The target is an NAD-dependent epimerase/dehydratase family protein from Brevibacillus.

Target sequence: MGFRQDLLPIQTKFMRELHINHIIVRFGPVYGKNSNGLWDKRTSAMMQQLGEGKEMVRTSNLYKSFIHVEDLAAALHELVDSEYTGTIHLGPSEKESYYSFHWKMAGMLGLNQELIKDNQLAPDEARKLGIPLDTSLDTTIARRMLTRSFRQTSR

Starting nanobody, numbered sequentially along the chain: QVQLVESGGGSVQAGGSLRLSCAASGSILSFSAVGWFRQAPGKEREGVAALIIDIEQPYYADSVKGRFTVSLDNAKNTVYLQMNSLKPEDTALYYCAARRRSISGPLKPERYDYWGQGTQVTVSA

Predicted structure:
């Protein structure tokens, strides 16, 4: 097994990285249900807070490529069987902010979206803190070479 | 109304470890950041560690880097500060604080709106 999980780089904590054979696979935050039907940690926390009528804050100018766990698993399975070498980015073609993603997820789950409030991180302070505002991924290679598609949260 | 309650303080010998907990009456996810601050007698309150909540990005004062770790447990609605390799210079009253505003200046106490009462940490030589 060619996994080197200690290679999730400090400077790229905003994305995940897996090493499979001679492939470096990068992806954003993973969401979805596990085999027991339980939502990922981040979605579960949102459901609990909104279900209790509590507000939550999400940043509207921090962008990621949120990837569904089933789409990730399917893409990894296809890659293991491929002859691809090099770096590949997995995820949907359109980016989402943390705010936009959770707002849409709440709507899909029948929760009160108005409880999700946005804020922004000033660009000069983001730079000072070492926080890249846009860590979304260019997934062009994956779309060209894999048969699997990656679902969007755009509703 | 937000209430923050620290726990886990106490006395320990130099080189020892303590874990502080910060529990909130409201959702931790409603904050943009949670920080740990400390104040020794006769000194100004200073930032120790902070966590930017939605991206779970930690920031540390230089004096504690590599020794302290801040983390979030969403299920318990709690932020932790793991303090290892404690030194007598770490002796202080430790405060948990939270904010909803922009995440700039994560270690600046003036940027935080909600404060706990503090928990004492004493490190003997």
């Amino acid at each position: 097994m060619g996994f080197r999980q200690d290679l999730l780089p400090i400077q790229t904590k905003f994305m995940r990285e897996l090493h499979i054979n001679h492939i470096i696979v990068r992806f954003g935050p993973v969401y979805g249900k596990n085999s027991n039907g339980l939502w990922d940690k981040r979605t579960s926390a949102m459901m609990q807070q909104l279900g209790e009528g509590k507000e939550m804050v999400r940043t509207s100018n921090l962008y990621k490529s949120f990837i569904h766990v089933e789409d990730l698993a399917a893409a990894l399975h296809e890659l293991v069987d491929s002859e691809y070498t090099g770096t590949i980015h997995l995820g949907p073609s359109e980016k989402e902010s943390y705010y936009s993603f959770h707002w849409k997820m709440a709507g899909m789950l029948g929760l009160n979206q108005e409880l999700i409030k946005d804020n922004q991180l000033a660009p000069d302070e983001a730079r000072k803190l070492g926080i890249p505002l846009d860590t979304s991924l260019d997934t062009t290679i994956a779309r060209r070479m894999l048969t699997r598609s990656f679902r969007q949260t755009s509703r | 109304q937000v209430q923050l309650v620290e726990s886990g303080g106490g006395s320990v010998q130099a080189g020892g470890s303590l874990r502080l907990s910060c529990a909130a009456s409201g959702s931790i996810l409603s904050f943009s950041a949670v920080g740990w601050f400390r104040q020794a007698p006769g000194k100004e309150r200073e930032g120790v560690a902070a966590l930017i909540i939605d991206i779970e990005q930690p920031y540390y004062a230089d004096s504690v880097k590599g020794r302290f770790t801040v983390s979030l447990d969403n299920a318990k609605n709690t932020v932790y500060l793991q303090m290892n390799s404690l030194k007598p210079e770490d002796t202080a009253l430790y405060y948990c604080a939270a904010r909803r505003r922009s995440i700039s200046g994560p270690l600046k106490p003036e940027r935080y709106d909600y404060w706990g009462q503090g928990t004492q940490v004493t490190v003997s030589a």

Every structure and every effect on binding described here is computed, not measured.

The first variant is I55M/E56S/S104Y. In the starting binder, Ile55 of CDR2 rests against target Phe14, Leu62, Tyr98 and Ile131, Glu56 grazes target Lys41, and Ser104 of CDR3 lies against target Glu125. With these substitutions, the binder likely ranks below the starting design, which remains the parent. The variant cannot be placed reliably on the target, so there are no new contacts to explain the loss.

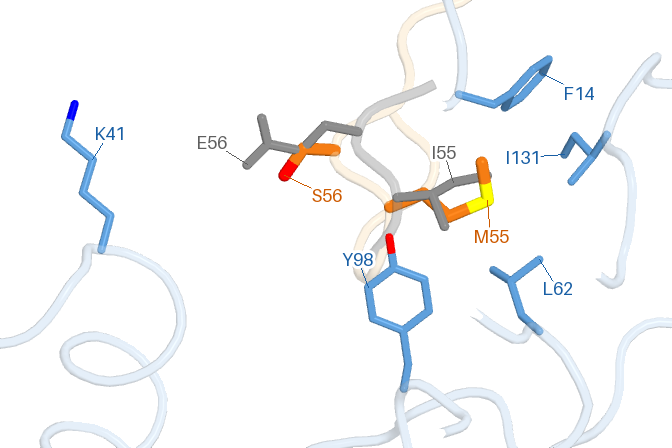
I55M/E56S near target Phe14, Lys41, Leu62, Tyr98 and Ile131, with old side chains gray, new ones orange and target residues blue. These views use one predicted model apiece and draw its polar contacts as dashes; the text counts only contacts that most of the models share.

S104D/P106L changes CDR3, where Ser104 and Pro106 meet Glu125 and Leu129, respectively, on a target helix. If this pair is introduced, binding is predicted to improve, and the variant becomes the parent. Asp104 only brushes target Ala122 and Glu125, while Leu106 keeps the Leu129 contact and adds a backbone hydrogen bond to Glu125. Proline lacks an amide hydrogen, so replacing it plausibly enables that bond, although neither substitution is tested alone.

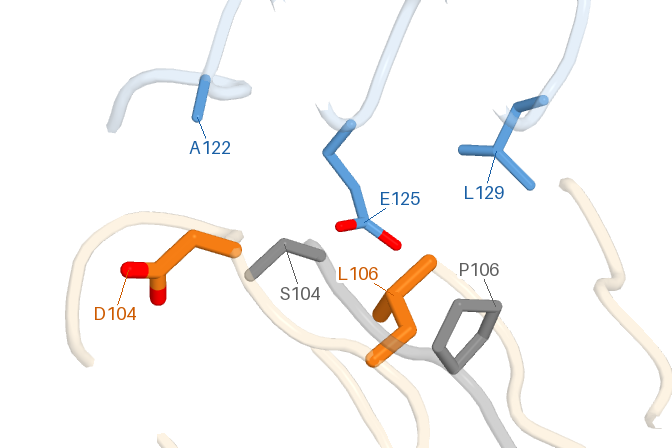
S104D/P106L beside target Ala122, Glu125 and Leu129.

S30N enlarges a CDR1 serine that lightly touches target Glu55, Met56 and Val57. Bearing this substitution, the binder is expected to bind less strongly, so Ser30 stays. The asparagine makes only glancing contacts, and binder Arg100 and Ile103 lose backbone hydrogen bonds to target Asn119 and Ala122. Extra bulk in CDR1 may disturb how CDR3 sits.

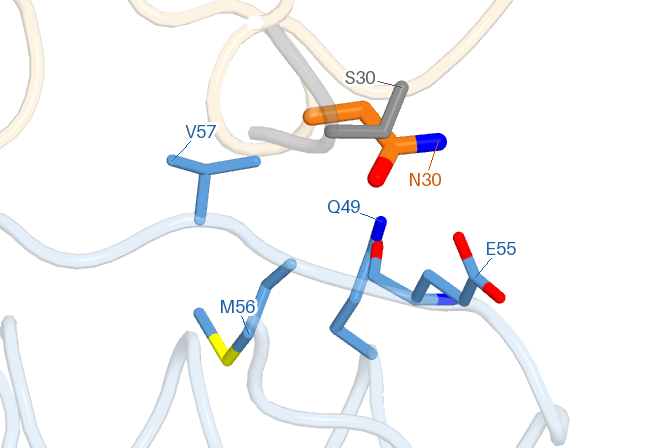
S30N with target Gln49, Glu55, Met56 and Val57.

I52F puts an aromatic ring in CDR2, where the parent's isoleucine leans on target Leu121. It would seem that I52F leaves predicted affinity higher, and it is carried forward. Phe52 reaches target Thr59 and Leu62 as well as Leu121, and nearby binder Asp54 gains a salt bridge to target Arg58. The ring probably fills a largely nonpolar space that isoleucine cannot span.

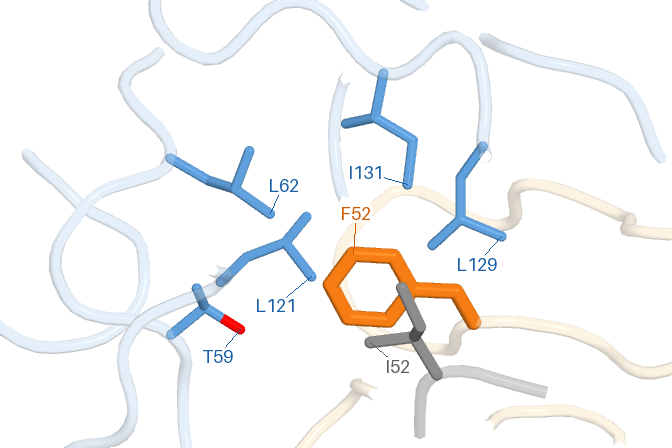
I52F among target Thr59, Leu62, Leu121, Leu129 and Ile131.

S30R/D54S/R101G alters all three CDRs. Binder Ser30 now sits against target Gln49, Asp54 engages target Arg42, Arg58, Thr59 and Tyr98, and Arg101 skims target Val57. For this variant, the modelled strength of binding shrinks, and the parent is kept. Ser54 preserves the hydrogen bonding to Thr59 but cannot form the salt bridge to Arg58. Arg30 makes little contact, while Gly101 gains a backbone hydrogen bond to target Asn119. The lost charge pair and the bulk at position 30 are both plausible causes.

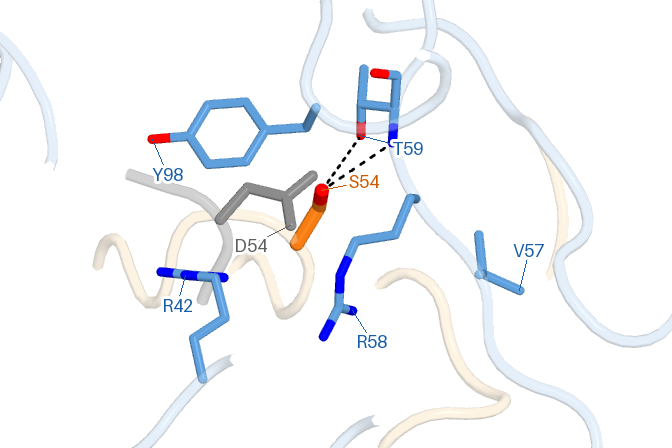
D54S with target Arg42, Val57, Arg58, Thr59 and Tyr98.

S30I replaces the binder serine next to target Gln49 with a branched hydrophobic residue. Checked in silico, it looks like a large downgrade and is dropped. Ile30 barely reaches target Gln49, Glu55 and Val57, and a new salt bridge from binder Arg100 to Glu55 does not compensate. Together with the asparagine and arginine results, this suggests that position 30 suits a small side chain.

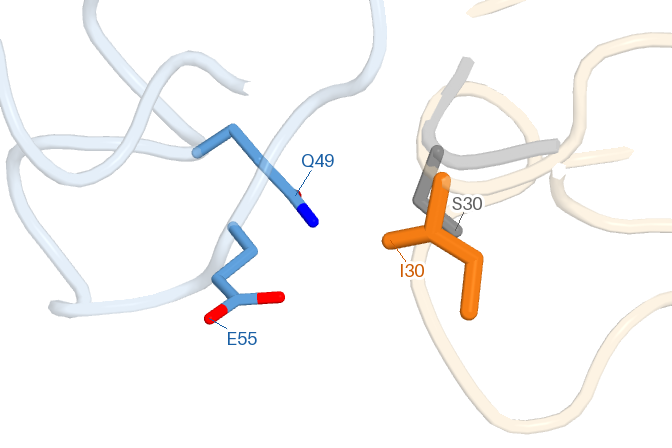
S30I near target Gln49 and Glu55, with the parent laid onto the variant's pose.

I55Q introduces an amide where binder Ile55 contacts target Leu62, Tyr98 and Ile131. With I55Q, the binder likely ranks alongside the parent, which is retained. Gln55 gives up Ile131 but still lies against Leu62 and Tyr98. Its methylene groups may supply enough of the packing that isoleucine provides.

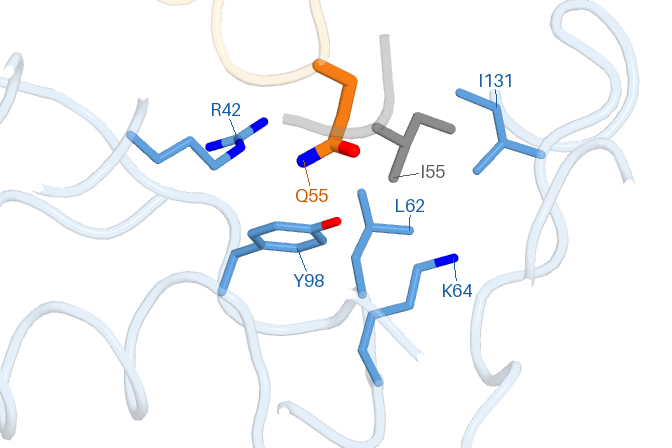
I55Q among target Arg42, Leu62, Lys64, Tyr98 and Ile131.

L29K/L51D turns two binder leucines into charged residues. Leu29 of CDR1 rests on target Lys41 and Arg42 and hydrogen-bonds through its backbone to target Arg58, while Leu51 of CDR2 has no consistent target contact. Bearing both substitutions, the binder is predicted to bind far less strongly, and neither is kept. Lys29 moves to target Gln49, Met56 and Val57, with its positive charge close to Arg58, and binder Asp54 loses its salt bridge to that arginine. Repulsion may contribute, but Asp51, still away from the target, could also unsettle the nanobody's own packing.

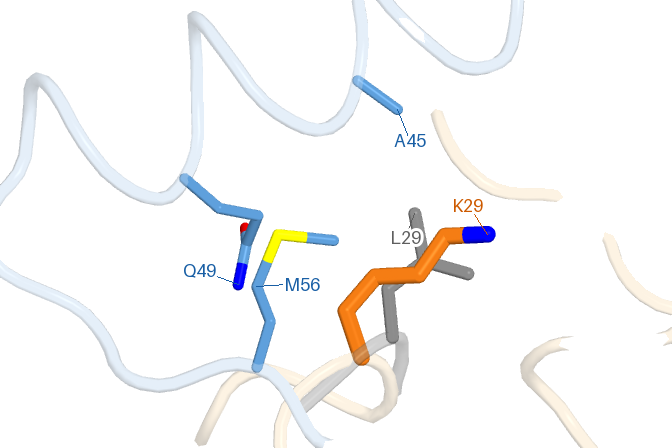
L29K near target Ala45, Gln49 and Met56, with the parent laid onto the variant's pose.

L29I/I55H/S102G changes the same Leu29, along with Ile55, which contacts target Leu62, Tyr98 and Ile131, and Ser102, which grazes target Asn119. It would seem that this combination leaves computed affinity far lower, so the parent stands. No dependable pose emerges, and the loss cannot be traced to any one substitution.

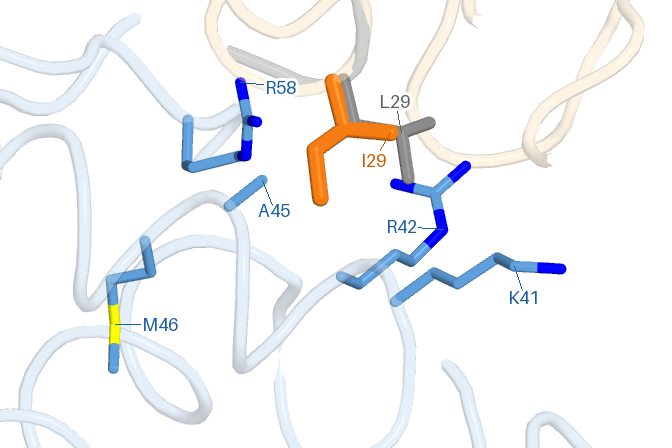
L29I near target Lys41, Arg42, Ala45, Met46 and Arg58, with the variant laid onto the parent's pose.

F52M/L106I swaps hydrophobic residues at two binder sites: Phe52, against target Thr59, Leu62 and Leu121, and Leu106, against target Leu129. For this variant, the predicted strength of binding falls sharply, and it is set aside. Ile106 still meets Leu129, but Met52 only brushes the target, and the salt bridge from binder Asp54 to target Arg58 disappears. The contacts point toward the missing ring, though the pair does not isolate it.

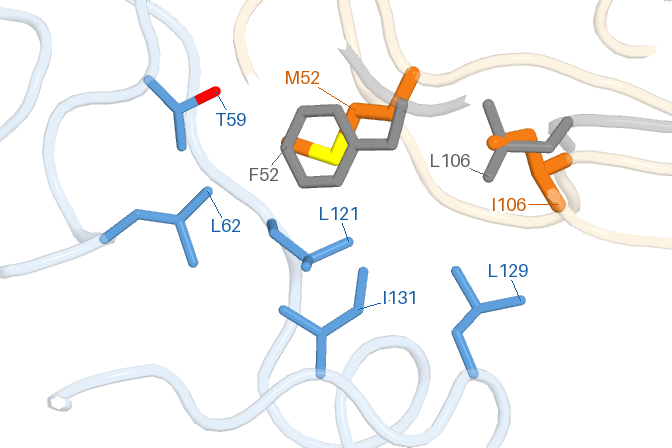
F52M/L106I with target Thr59, Leu62, Leu121, Leu129 and Ile131.

L29D/Q57Y replaces binder Leu29, beside target Lys41 and Arg42, and Gln57 of CDR2, which touches target Ile131. Checked in silico, the pair looks like a downgrade and is not adopted. Yet Asp29 forms a salt bridge to target Arg58 and a backbone hydrogen bond with target Val57, while Tyr57 adds contacts with target Lys13, Phe14 and the backbone of Leu129. These gains do not explain the result. One possible hidden cost is stripping water from the aspartate's charge.

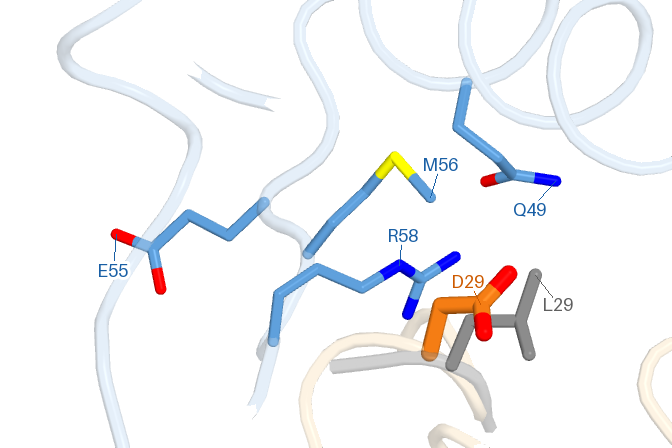
L29D near target Gln49, Glu55, Met56 and Arg58, with the parent laid onto the variant's pose.

I53S/I103L changes binder Ile53, whose backbone hydrogen-bonds to target Arg42, and Ile103, which lies on target Leu121. In the same kind of computation, it looks like a major downgrade, and both isoleucines stay. Ser53 loses the Arg42 bond, Leu103 spreads across target Thr59, Asn119, Gln120 and Leu121, and binder Phe52 trades target Leu62 for Leu129. Either substitution might be shifting the ring from its preferred seat.

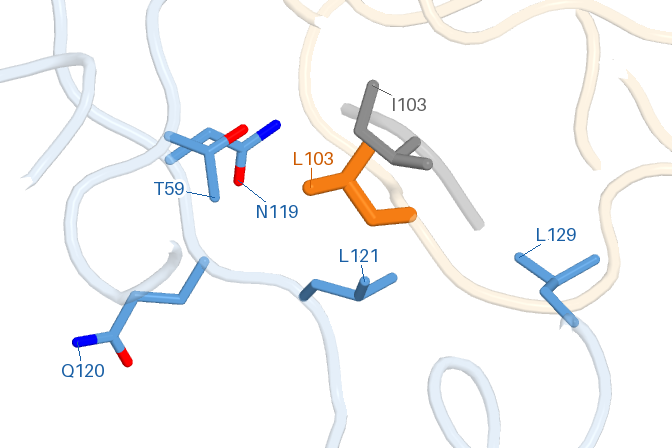
I103L among target Thr59, Asn119, Gln120, Leu121 and Leu129.

L29V shortens the binder leucine that meets target Lys41, Arg42 and Arg58. With L29V, the binder likely ranks far below the parent, so the leucine is kept. Val29 contacts only target Ala45, and the backbone hydrogen bond to Arg58 is gone. Hydrophobicity alone appears insufficient here: valine has less reach, and branching close to the backbone may constrain the loop.

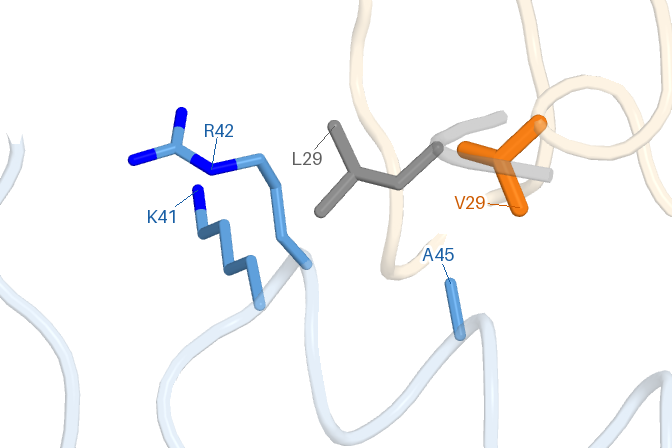
L29V beside target Lys41, Arg42 and Ala45.

L51R/I53D places charges in CDR2, at Leu51, which has no regular target partner, and Ile53, whose backbone bonds to target Arg42. If these are introduced, binding is expected to weaken, and the parent is unchanged. Arg51 finds no partner on the target, while Asp53 forms a salt bridge to target Arg58. The binder shifts, however, taking Phe52 off target Leu62 and Ile55 off target Tyr98. The new charge pair may not repay the lost packing.

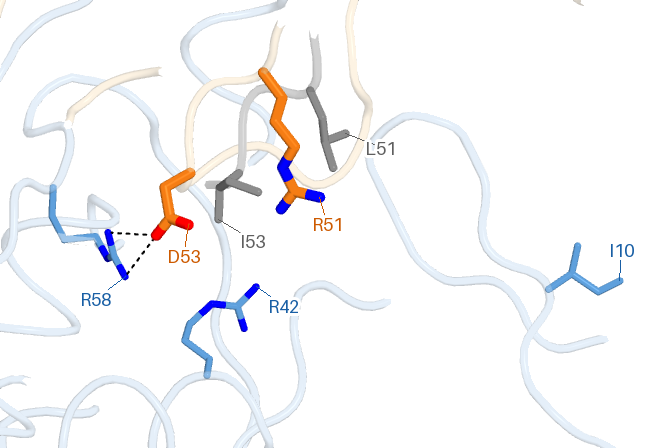
L51R/I53D with target Ile10, Arg42 and Arg58.

P58L replaces a CDR2 proline that makes no lasting contact with the target. Bearing P58L, the binder is modelled to bind much less strongly, so Pro58 remains. Leu58 does not engage the target either, but the pose moves, and neighbouring binder Gln57 switches from target Ile131 to Phe14. Proline restricts the backbone, so it probably helps by holding the loop in shape.

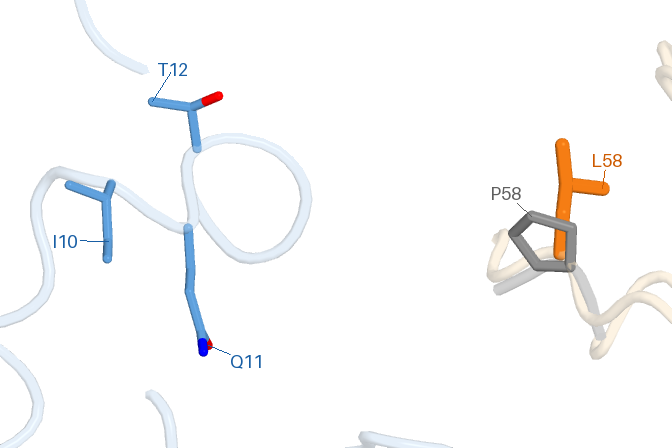
P58L with target Ile10, Gln11 and Thr12.

L29Q/Q57Y/R99L changes binder Leu29, against target Lys41 and Arg42, Gln57, against target Ile131, and Arg99 of CDR3, which has no stable target contact. It would seem that these substitutions leave predicted affinity higher, and the variant becomes the parent. Gln29 settles against target Gln49 and Met56, pairs backbone to backbone with Val57 and hydrogen-bonds to Arg58. Tyr57 lies against target Lys13, Phe14 and Ile131, and hydrogen-bonds to Lys13 and the backbone of Leu129. Leu99 stays off the target. Since Q57Y also appears in the unfavorable L29D/Q57Y, the difference lies with the neutral amide at 29, an indirect effect of Leu99, or both.

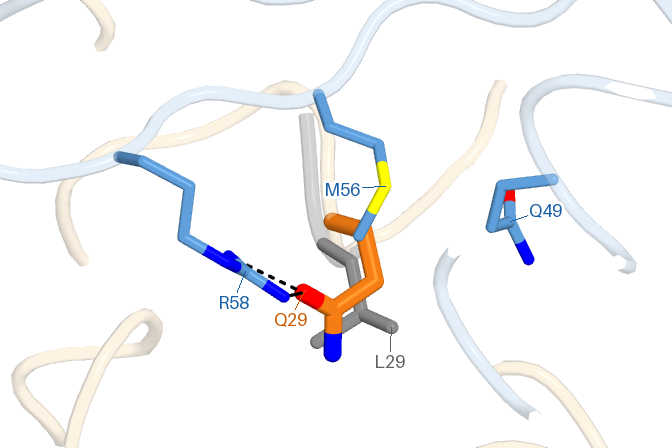
L29Q near target Gln49, Met56 and Arg58, with the earlier binder laid onto the variant's pose.

Q29S/F52I/R101G makes three binder residues smaller. Gln29 has the contacts just described, Phe52 spans target Thr59, Leu62, Leu121 and Ile131, and the backbone of Arg101 bonds to target Asn119. For this variant, the computed strength of binding shrinks greatly, and the parent is retained. Ser29 keeps the backbone pairing with target Val57, but Ile52 hardly touches the target, and binder positions 100 to 102 lose their backbone hydrogen bonds to Asn119. Loss of the ring fits the earlier results at 52, and a flexible glycine may also loosen CDR3.

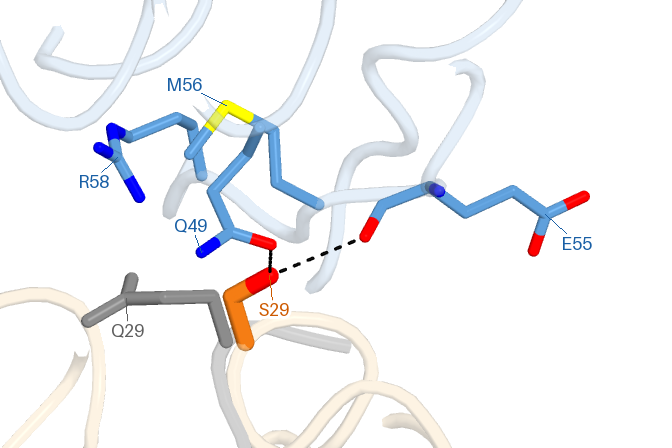
Q29S with target Gln49, Glu55, Met56 and Arg58.

The best design overall carries L29Q/I52F/Q57Y/R99L/S104D/P106L. It is predicted to bind far better than the starting nanobody, and its interface is modelled with confidence.

Final sequence: QVQLVESGGGSVQAGGSLRLSCAASGSIQSFSAVGWFRQAPGKEREGVAALFIDIEYPYYADSVKGRFTVSLDNAKNTVYLQMNSLKPEDTALYYCAALRRSIDGLLKPERYDYWGQGTQVTVSA

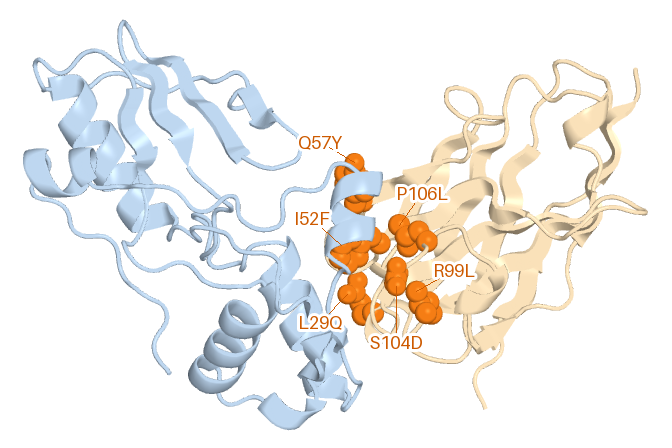
The final complex, with the target pale blue, the binder pale orange and the side chains that differ from the start as orange spheres.

The predictions favor a binder anchored by CDR2. The clearest preference is for phenylalanine at 52, spanning target Thr59, Leu62, Leu121 and Ile131. Beside it, binder Asp54 pairs with target Arg42 and Arg58 and hydrogen-bonds to Thr59, while position 55 accepts isoleucine or glutamine against target Leu62 and Tyr98.

The predictions also favor, though only as parts of combinations, a neutral glutamine at 29 along the target's Met56 to Arg58 strand, tyrosine at 57 against target Lys13 and Phe14, and leucine at 106 against target Leu129. CDR3 holds on largely through its backbone, which bonds to target Asn119, Gln120, Ala122 and Glu125, with binder Ile103 resting on target Leu121.

They disfavor enlarging binder Ser30, placing valine at 29, removing the ring at 52 and replacing Pro58. Variants that add charge at 29, 51 or 53 also fare worse, even when a new salt bridge forms, so an added contact seems worthwhile only if the rest of the binder can accommodate it.